The target is a transcriptional regulatory protein, or possibly a single domain of one.

Target sequence: MQPKSPSILECPVGRAVETVGEWWSILILRDAFQGATKFDEFSQNLGIAPNILSRRLAHLTASGMFVRRRYSERPPRYEYVLTDKARDFFPVVAALLAWGNRHLAPKGESILLASRADRRPFDPVVVDAADMQPITLDNAVIIAGPRASRGMRKRLASLKAMNPAIAPAGD

The binder is a 64-residue minibinder with this starting sequence: KFSKAEEDALTEAEDILGMAYDRNGSPKSLKEARKEIREGLKDYQSEYGKFDPKLIEKIEELME

Computed backbone of the complex, before any changes:
């Protein structure tokens, strides 16, 4: 996906899409979180053409998600090692897994994310770190941040005027 | 020394080449890897213009 305007690049979701918005990118990160580091592991697991895989890995590396590291000289071979920035993306993949299991698993879950300690399946949810309460469409609103441009403030004000917060009950 | 497009092409060639050997370092699909690398070079140069001959030579030497 290509940005259409500067306001998309100002949006933090838009910036995240620049990093991981291509379908292969999230699947590469999924496999990296499961321990894949080597080019041929990604290639075999995903069935992706090698030139496409190389270009996605190069993009993720340039975006700070991997460090490319040589582990063999003859022949030269490289692995892609997750950065701390990439590790911080894992909860997004966990949320995708949870959503996919809830809505896209007509025959039941084939894969579960579970506690390492006791194998209890997690039910991943997004919470506010301040009070650990779920963030939902019903209790959240988007507001201008301290670095918002005048154009972004204008856009957000316009959206609020047209779309008041959704109330879940009594509507 | 090399442009971003040239560095990306080198990276792609190295990734594809590394896949062409088994875990013991013996070739298993080197002919196909060479073909794929040369096709990729043609595609890159079609999009970004002719590459520095030193880069082309470097990639050819990797495939030897």
């Amino acid at each position: 996906m290509q940005p259409k305007s500067p306001s998309i690049l100002e949006c933090p979701v838009g910036r995240a899409v620049e990093t991981v918005g291509e379908w292969w990118s999230i699947l590469i990160l999924r496999d990296a979180f499961q321990g894949a580091t080597k080019f041929d592991e990604f290639s075999q697991n995903l069935g992706i053409a090698p030139n496409i895989l190389s270009r996605r890995l190069a993009h993720l590396t340039a975006s700070g998600m991997f460090v490319r590291r040589r582990y063999s000289e003859r022949p030269p071979r490289y692995e892609y090692v997750l950065t701390d920035k990439a590790r911080d993306f894992f909860p997004v993949v966990a949320a995708l897994l949870a959503w996919g299991n809830r809505h896209l698993a007509p025959k039941g879950e084939s894969i579960l994310l579970a506690s390492r300690a006791d194998r209890r399946p997690f039910d991943p949810v997004v919470v506010d770190a301040a009070d650990m309460q779920p963030i939902t469409l019903d209790n959240a609103v988007i507001i201008a941040g301290p670095r918002a441009s005048r154009g972004m403030r204008k856009r957000l004000a316009s959206l609020k005027a047209m779309n008041p917060a959704i109330a879940p009950a009594g509507d | 020394k090399f442009s971003k497009a040239e560095e990306d092409a080198l990276t792609e060639a190295e990734d594809i080449l590394g896949m062409a050997y088994d875990r013991n370092g013996s070739p298993k699909s080197l002919k196909e890897a060479r073909k794929e690398i040369r096709e990729g070079l043609k595609d890159y140069q079609s999009e970004y213009g002719k590459f520095d001959p030193k880069l082309i030579e470097k990639i050819e030497e990797l495939m030897e």

The site on the target spans helices, strands and loops. Its helices present nonpolar surface at F39 and P50 among the polar side chains of D40, N51, S54 and R55, while its strands supply R68, Y71, R77, Y78 and Y80. The starting binder meets this surface mainly through its first helix, with E36 and Y44 reaching in from the second.

All effects on binding described here are predicted from computed structures, and none has been measured. Each variant is made from, and compared with, the best design so far, called the incumbent.

## Variant 1: T11->P

The edit T11->P ranks far lower than the starting design. Binder T11 lies in the first helix against target R68, and with proline there the complex cannot be modelled with confidence. Proline lacks the backbone NH that a helix uses for hydrogen bonding, so it probably distorts the main contact helix.

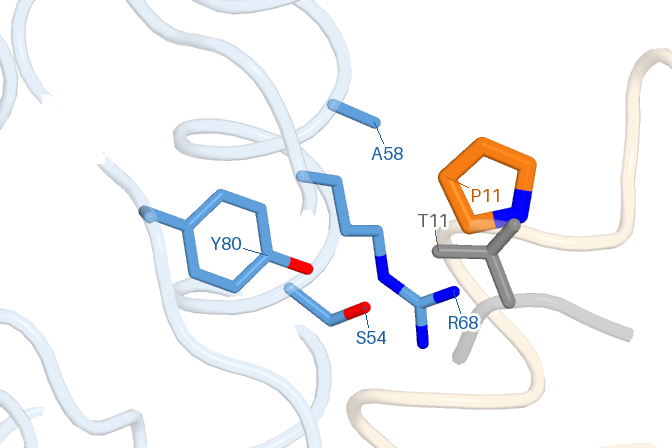
T11->P, laid onto the earlier design's pose near target S54, A58, R68 and Y80, with the old side chain gray, the new one orange and target residues blue. Each close-up shows one of several predicted models, with close polar atoms joined by dashes; the text counts only contacts that most of the models share.

## Variant 2: E14->D

Shortening an acid in the first helix, E14->D, lowers the rank. Binder E14 forms a salt bridge with target R68 and both touches and hydrogen-bonds to target Y78. Aspartate keeps the charge but is one methylene shorter, which suggests that reach matters, although the variant's placement is too uncertain to show which contacts suffer.

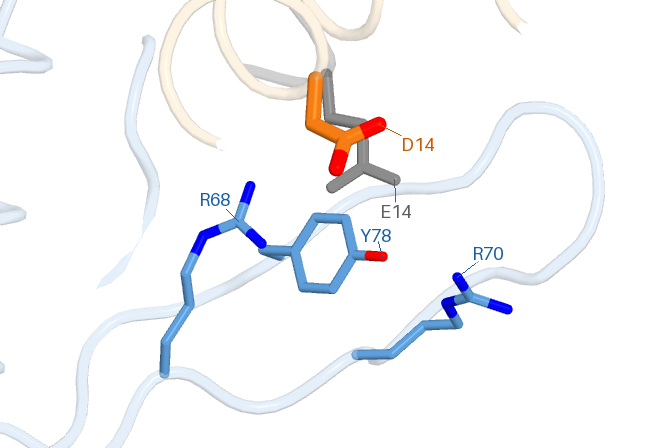
E14->D beside target R68, R70 and Y78.

## Variant 3: D22->Q

With D22->Q the rank is essentially unchanged, and the starting design remains the incumbent. Binder D22, further along the first helix, makes a backbone hydrogen bond with target R77. Glutamine instead rests against target D40 and hydrogen-bonds to target Y71, apparently exchanging one polar arrangement for another of similar worth.

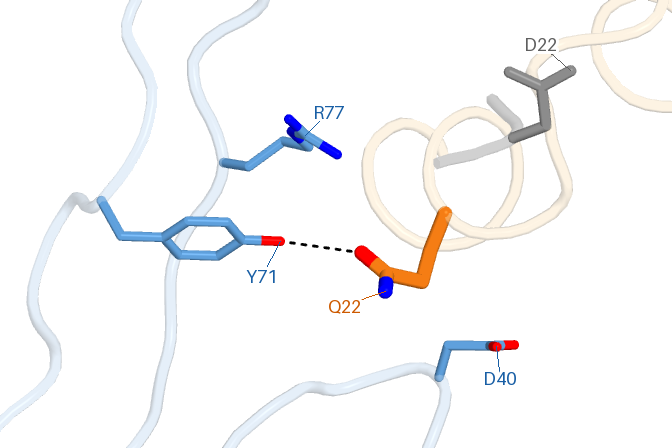
D22->Q with target D40, Y71 and R77.

## Variant 4: D15->I

The D15->I variant ranks lower. From the middle of the first helix, binder D15 touches target F39 and Y80, hydrogen-bonds to S54 and Y80, and pairs with the charge of R68. Isoleucine can supply none of those polar interactions, a plausible reason why no reliable docked arrangement emerges.

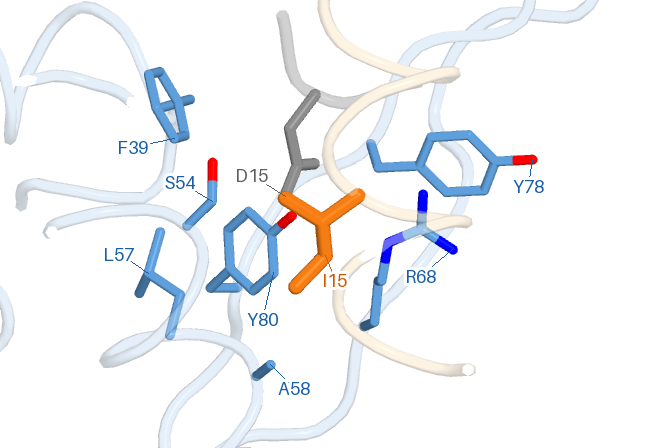
D15->I among target residues including F39, S54, R68 and Y80.

## Variant 5: T11->A

T11->A ranks higher and becomes the incumbent. Where threonine leans on target R68, alanine makes a backbone hydrogen bond with it. Elsewhere, target R55 changes its salt-bridge partner from binder E12 to binder E47, and binder D15 loses its hydrogen bond to target S54. Alanine is small and favors helices more than threonine does, so it may both steady the helix and let it settle against R68.

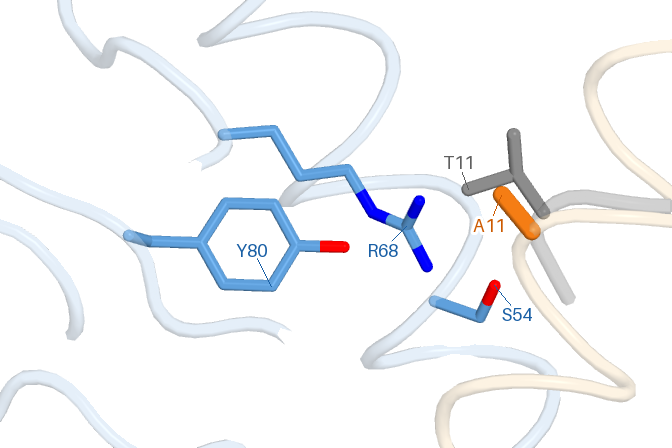
T11->A near target S54, R68 and Y80.

## Variant 6: A11->R

Placing arginine at the same position, A11->R, ranks far lower. The long side chain touches target A58 and R68, but the backbone hydrogen bond with R68 is gone. New hydrogen bonds form elsewhere with target S54 and R77, while binder I16, Y21 and D22 lose contacts with target P50, R77 and Y71, respectively. Bulk and positive charge beside R68 probably shift the helix.

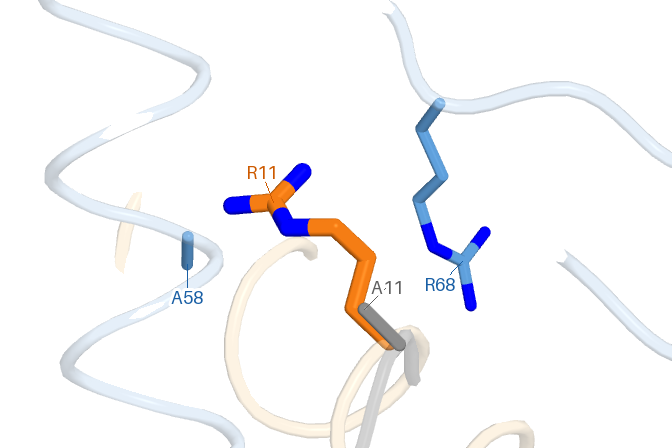
A11->R with target A58 and R68.

## Variant 7: E14->D

Made again in the design carrying A11, E14->D ranks far lower. Aspartate still touches target Y78 but loses the salt bridge to target R68, supporting the idea that this acid needs glutamate's length. Binder D22 also loses its hydrogen bond to target Y71, and binder L62 parts from target P76.

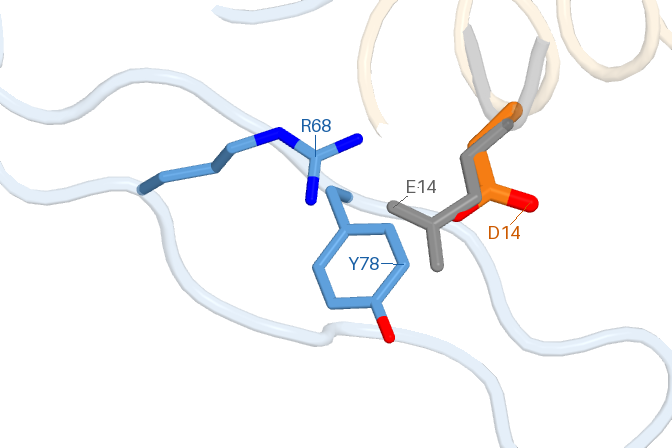
E14->D with target R68 and Y78.

## Variant 8: E12->F

The edit E12->F raises the rank and is carried forward with A11. Binder E12, no longer paired with target R55, lies against target N51 and S54. Phenylalanine keeps those neighbors, and binder I16 gains contact with target F39. The ring probably covers this uncharged patch without the cost of stripping water from an unpaired carboxylate.

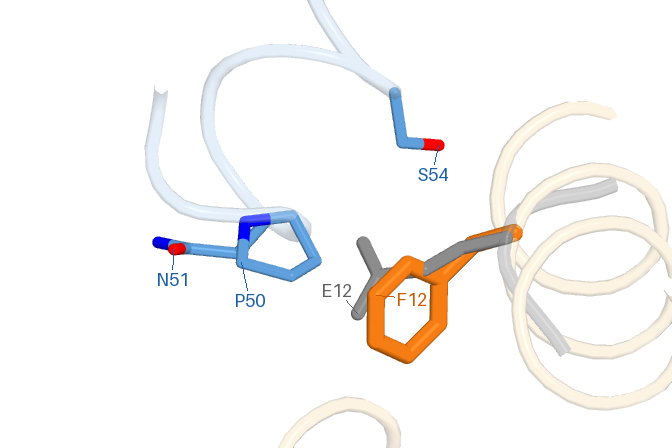
E12->F beside target P50, N51 and S54.

## Variant 9: R23->Y

R23->Y ranks far lower than the incumbent. Binder R23, late in the first helix, lies against target D40 and forms a salt bridge with it, whereas tyrosine only grazes target R77. The likely cost is the loss of a positive partner for an acid in this otherwise largely basic site.

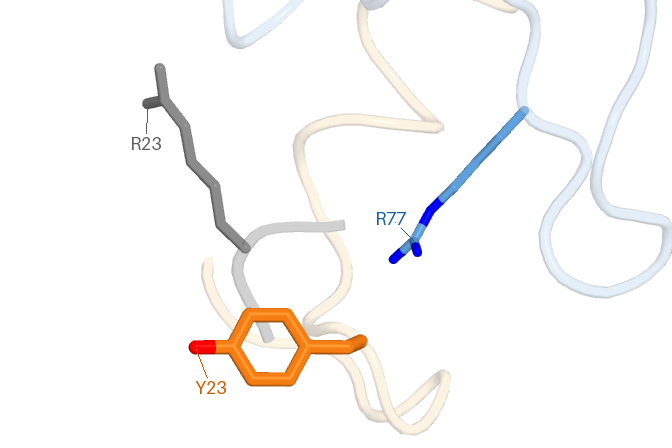
R23->Y near target R77, with the old binder laid onto the new pose.

## Variant 10: E14->L

A far lower rank follows E14->L. Leucine could in principle lie against target Y78 as glutamate does, but it cannot form the salt bridge to target R68. The variant's position on the target is uncertain, yet together with the aspartate results it suggests that binder position 14 needs both charge and length.

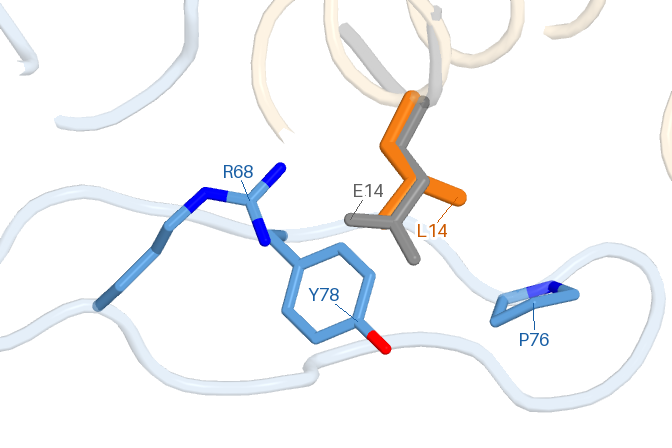
E14->L, laid onto the earlier design's pose, with target R68, P76 and Y78.

## Variant 11: E36->M

In the second helix, E36->M ranks higher and joins A11 and F12 in the incumbent. Both side chains rest on target P50, and no other contact changes, so the contacts alone do not explain the gain. A reasonable inference is that flexible, nonpolar methionine suits the hydrocarbon ring of proline better than a charged glutamate does.

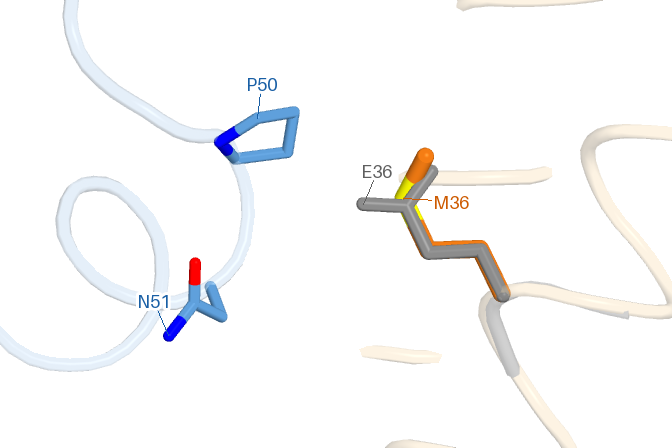
E36->M beside target P50 and N51.

## Variant 12: E47->A

Trimming another acid in the second helix, E47->A, lowers the rank. Binder E47 forms a salt bridge with target R55, while alanine has no lasting contact with the target. Unlike the glutamates replaced at binder positions 12 and 36, this one has a charged partner when it is removed, which probably accounts for the different outcome.

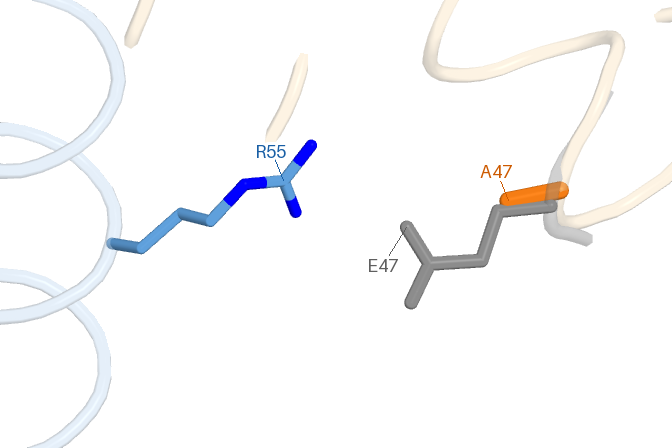
E47->A with target R55.

## Variant 13: A11->W

The A11->W variant ranks far lower. Tryptophan keeps the backbone hydrogen bond with target R68, spreads over target A58, T61 and R68, and hydrogen-bonds to Y80. Despite these and other gains, binder D15 no longer nestles against target Y80, and binder D22 loses its hydrogen bond to target Y71 and its salt bridge to R77. As with arginine, a large residue here seems to add local contact at the expense of fit along the helix.

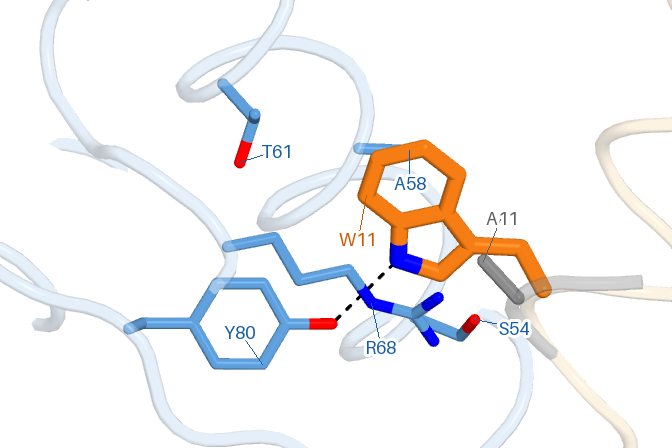
A11->W among target S54, A58, T61, R68 and Y80.

## Variant 14: D22->L

With D22->L the design ranks far lower. In the incumbent, binder D22 hydrogen-bonds to target Y71 and forms a salt bridge with target R77, whereas leucine merely brushes target D40 and R77. Since glutamine is tolerated in the starting design, the requirement may be for a hydrogen-bonding side chain more than for a charge as such.

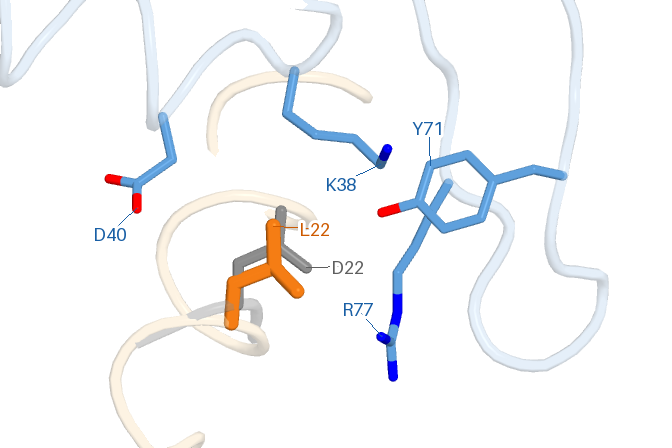
D22->L near target K38, D40, Y71 and R77.

## Variant 15: M36->A

M36->A ranks lower. Methionine reaches target P50, but alanine makes no consistent contact. Binder D8, I16 and Y21 pick up interactions, while binder D22 loses its polar links to target Y71 and R77, and binder R23 no longer lies against target D40. The benefit of methionine therefore appears to involve covering P50, beyond simply removing a charge.

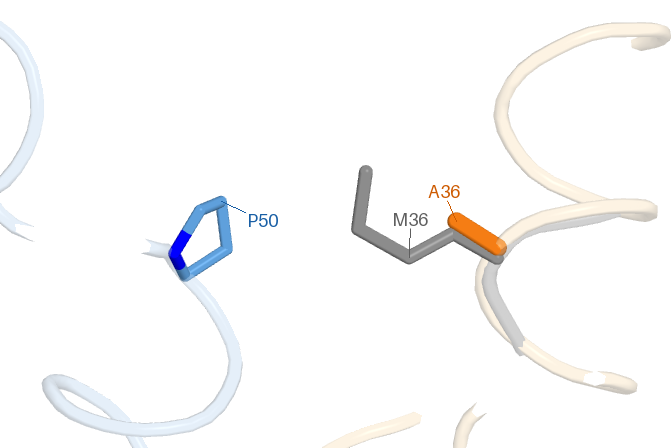
M36->A with target P50.

## Variant 16: E47->M

The edit E47->M gives a far lower rank. Methionine is similar to glutamate in length, yet it only skims target R55 and cannot form the salt bridge. Binder E14 and I16 gain contacts, but binder D22 and R23 lose some of theirs. With both alanine and methionine falling short, negative charge looks like the useful property at position 47.

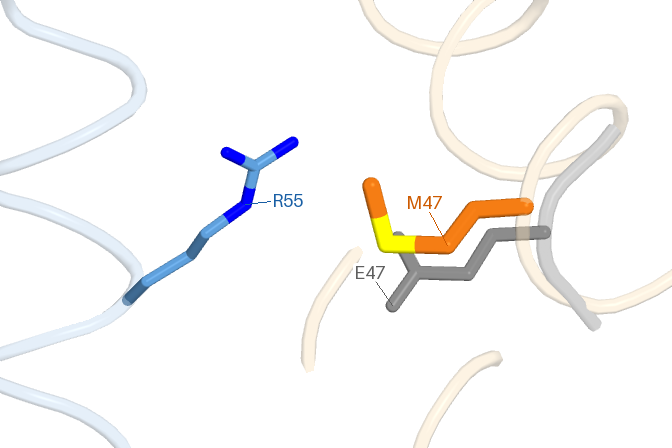
E47->M beside target R55.

## Variant 17: D15->N

Exchanging an acid for its amide, D15->N, ranks lower. Asparagine still touches target F39 and hydrogen-bonds to target S54, R68 and Y80, but the salt bridge with R68 is lost. Further along, binder D22 trades its links to target Y71 and R77 for a backbone hydrogen bond with R77. Since the shape changes so little, the result points to a need for charge at position 15, consistent with the isoleucine variant.

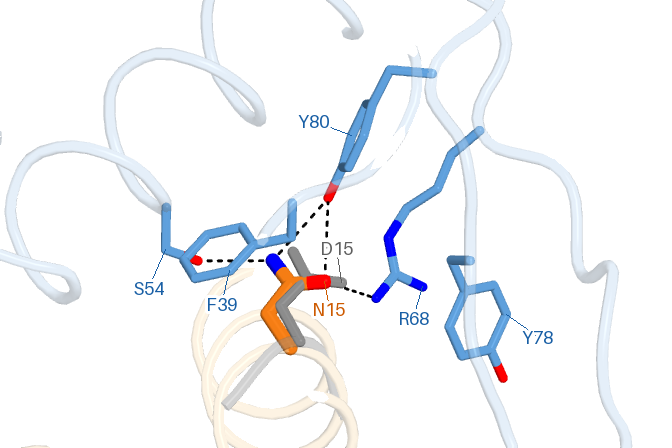
D15->N among target F39, S54, R68, Y78 and Y80.

## Variant 18: R23->Y

Repeated in the design carrying M36, R23->Y ranks lower. This time tyrosine hydrogen-bonds to target Q44, which apparently does not repay the lost salt bridge to target D40. Binder D22 also loses its hydrogen bond to target Y71 and sits close to the like charge of D40, suggesting that arginine helps offset repulsion between these acids.

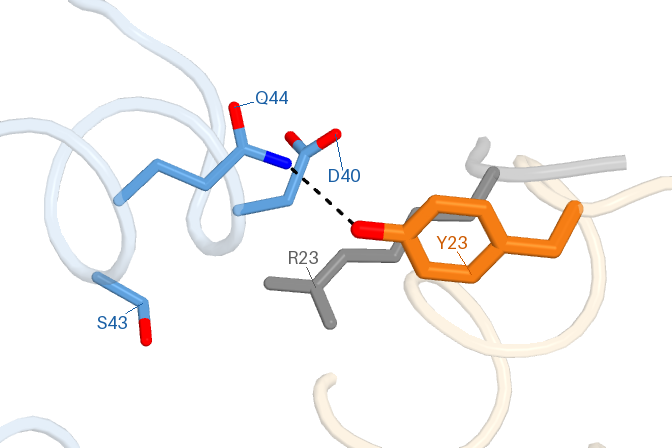
R23->Y with target D40, S43 and Q44.

## Variant 19: R23->M

R23->M ranks lower, leaving the incumbent in place. Methionine resembles the flexible stem of arginine without its charged tip, and it makes only glancing contact with target D40. Together with the tyrosine results, this suggests that the salt bridge is the main contribution of binder R23.

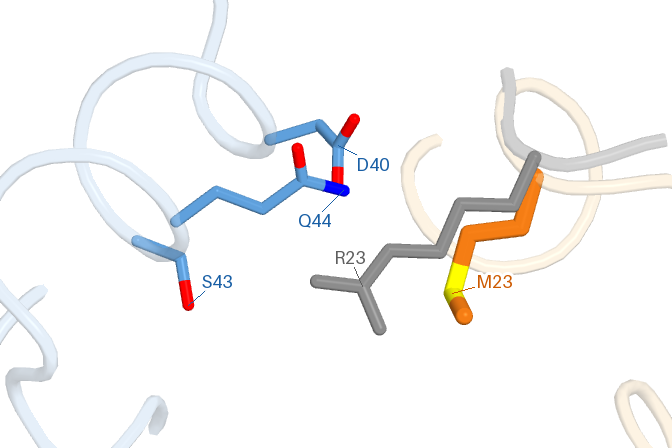
R23->M near target D40, S43 and Q44.

## The final design and what the target favors

The best design overall is variant 11, which carries T11->A + E12->F + E36->M. It ranks far higher than the starting design, and its interface is predicted with confidence.

Final sequence: KFSKAEEDALAFAEDILGMAYDRNGSPKSLKEARKMIREGLKDYQSEYGKFDPKLIEKIEELME

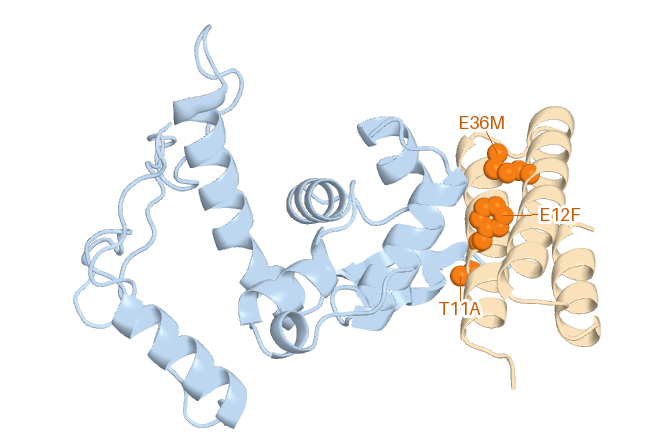
The whole final complex, with the target pale blue, the binder pale orange and the side chains from T11->A + E12->F + E36->M as orange spheres.

The predictions favor a binder that matches the target's charges. Target R68 is met by binder E14, which appears to need its full length, and by D15, whose charge an amide does not replace. Binder R23 pairs with target D40, and binder E47 with target R55. Binder position 22 is best kept polar, facing target Y71 and R77.

Where the target offers uncharged surface, the models prefer substantial nonpolar side chains: phenylalanine at binder position 12 against target N51 and S54, and methionine at 36 against target P50. Binder I16, M19, Y21 and Y44 also line the interface, though no variant tests them. At binder position 11, beside target R68, they favor a small, helix-forming residue such as alanine.

The predictions argue against proline or bulk at position 11, shorter side chains at 14 or 36, and nonpolar replacements for residues in salt bridges. Extra contacts are a poor guide on their own, since a side chain that touches more of this target can still unsettle the pairings along the rest of the helix.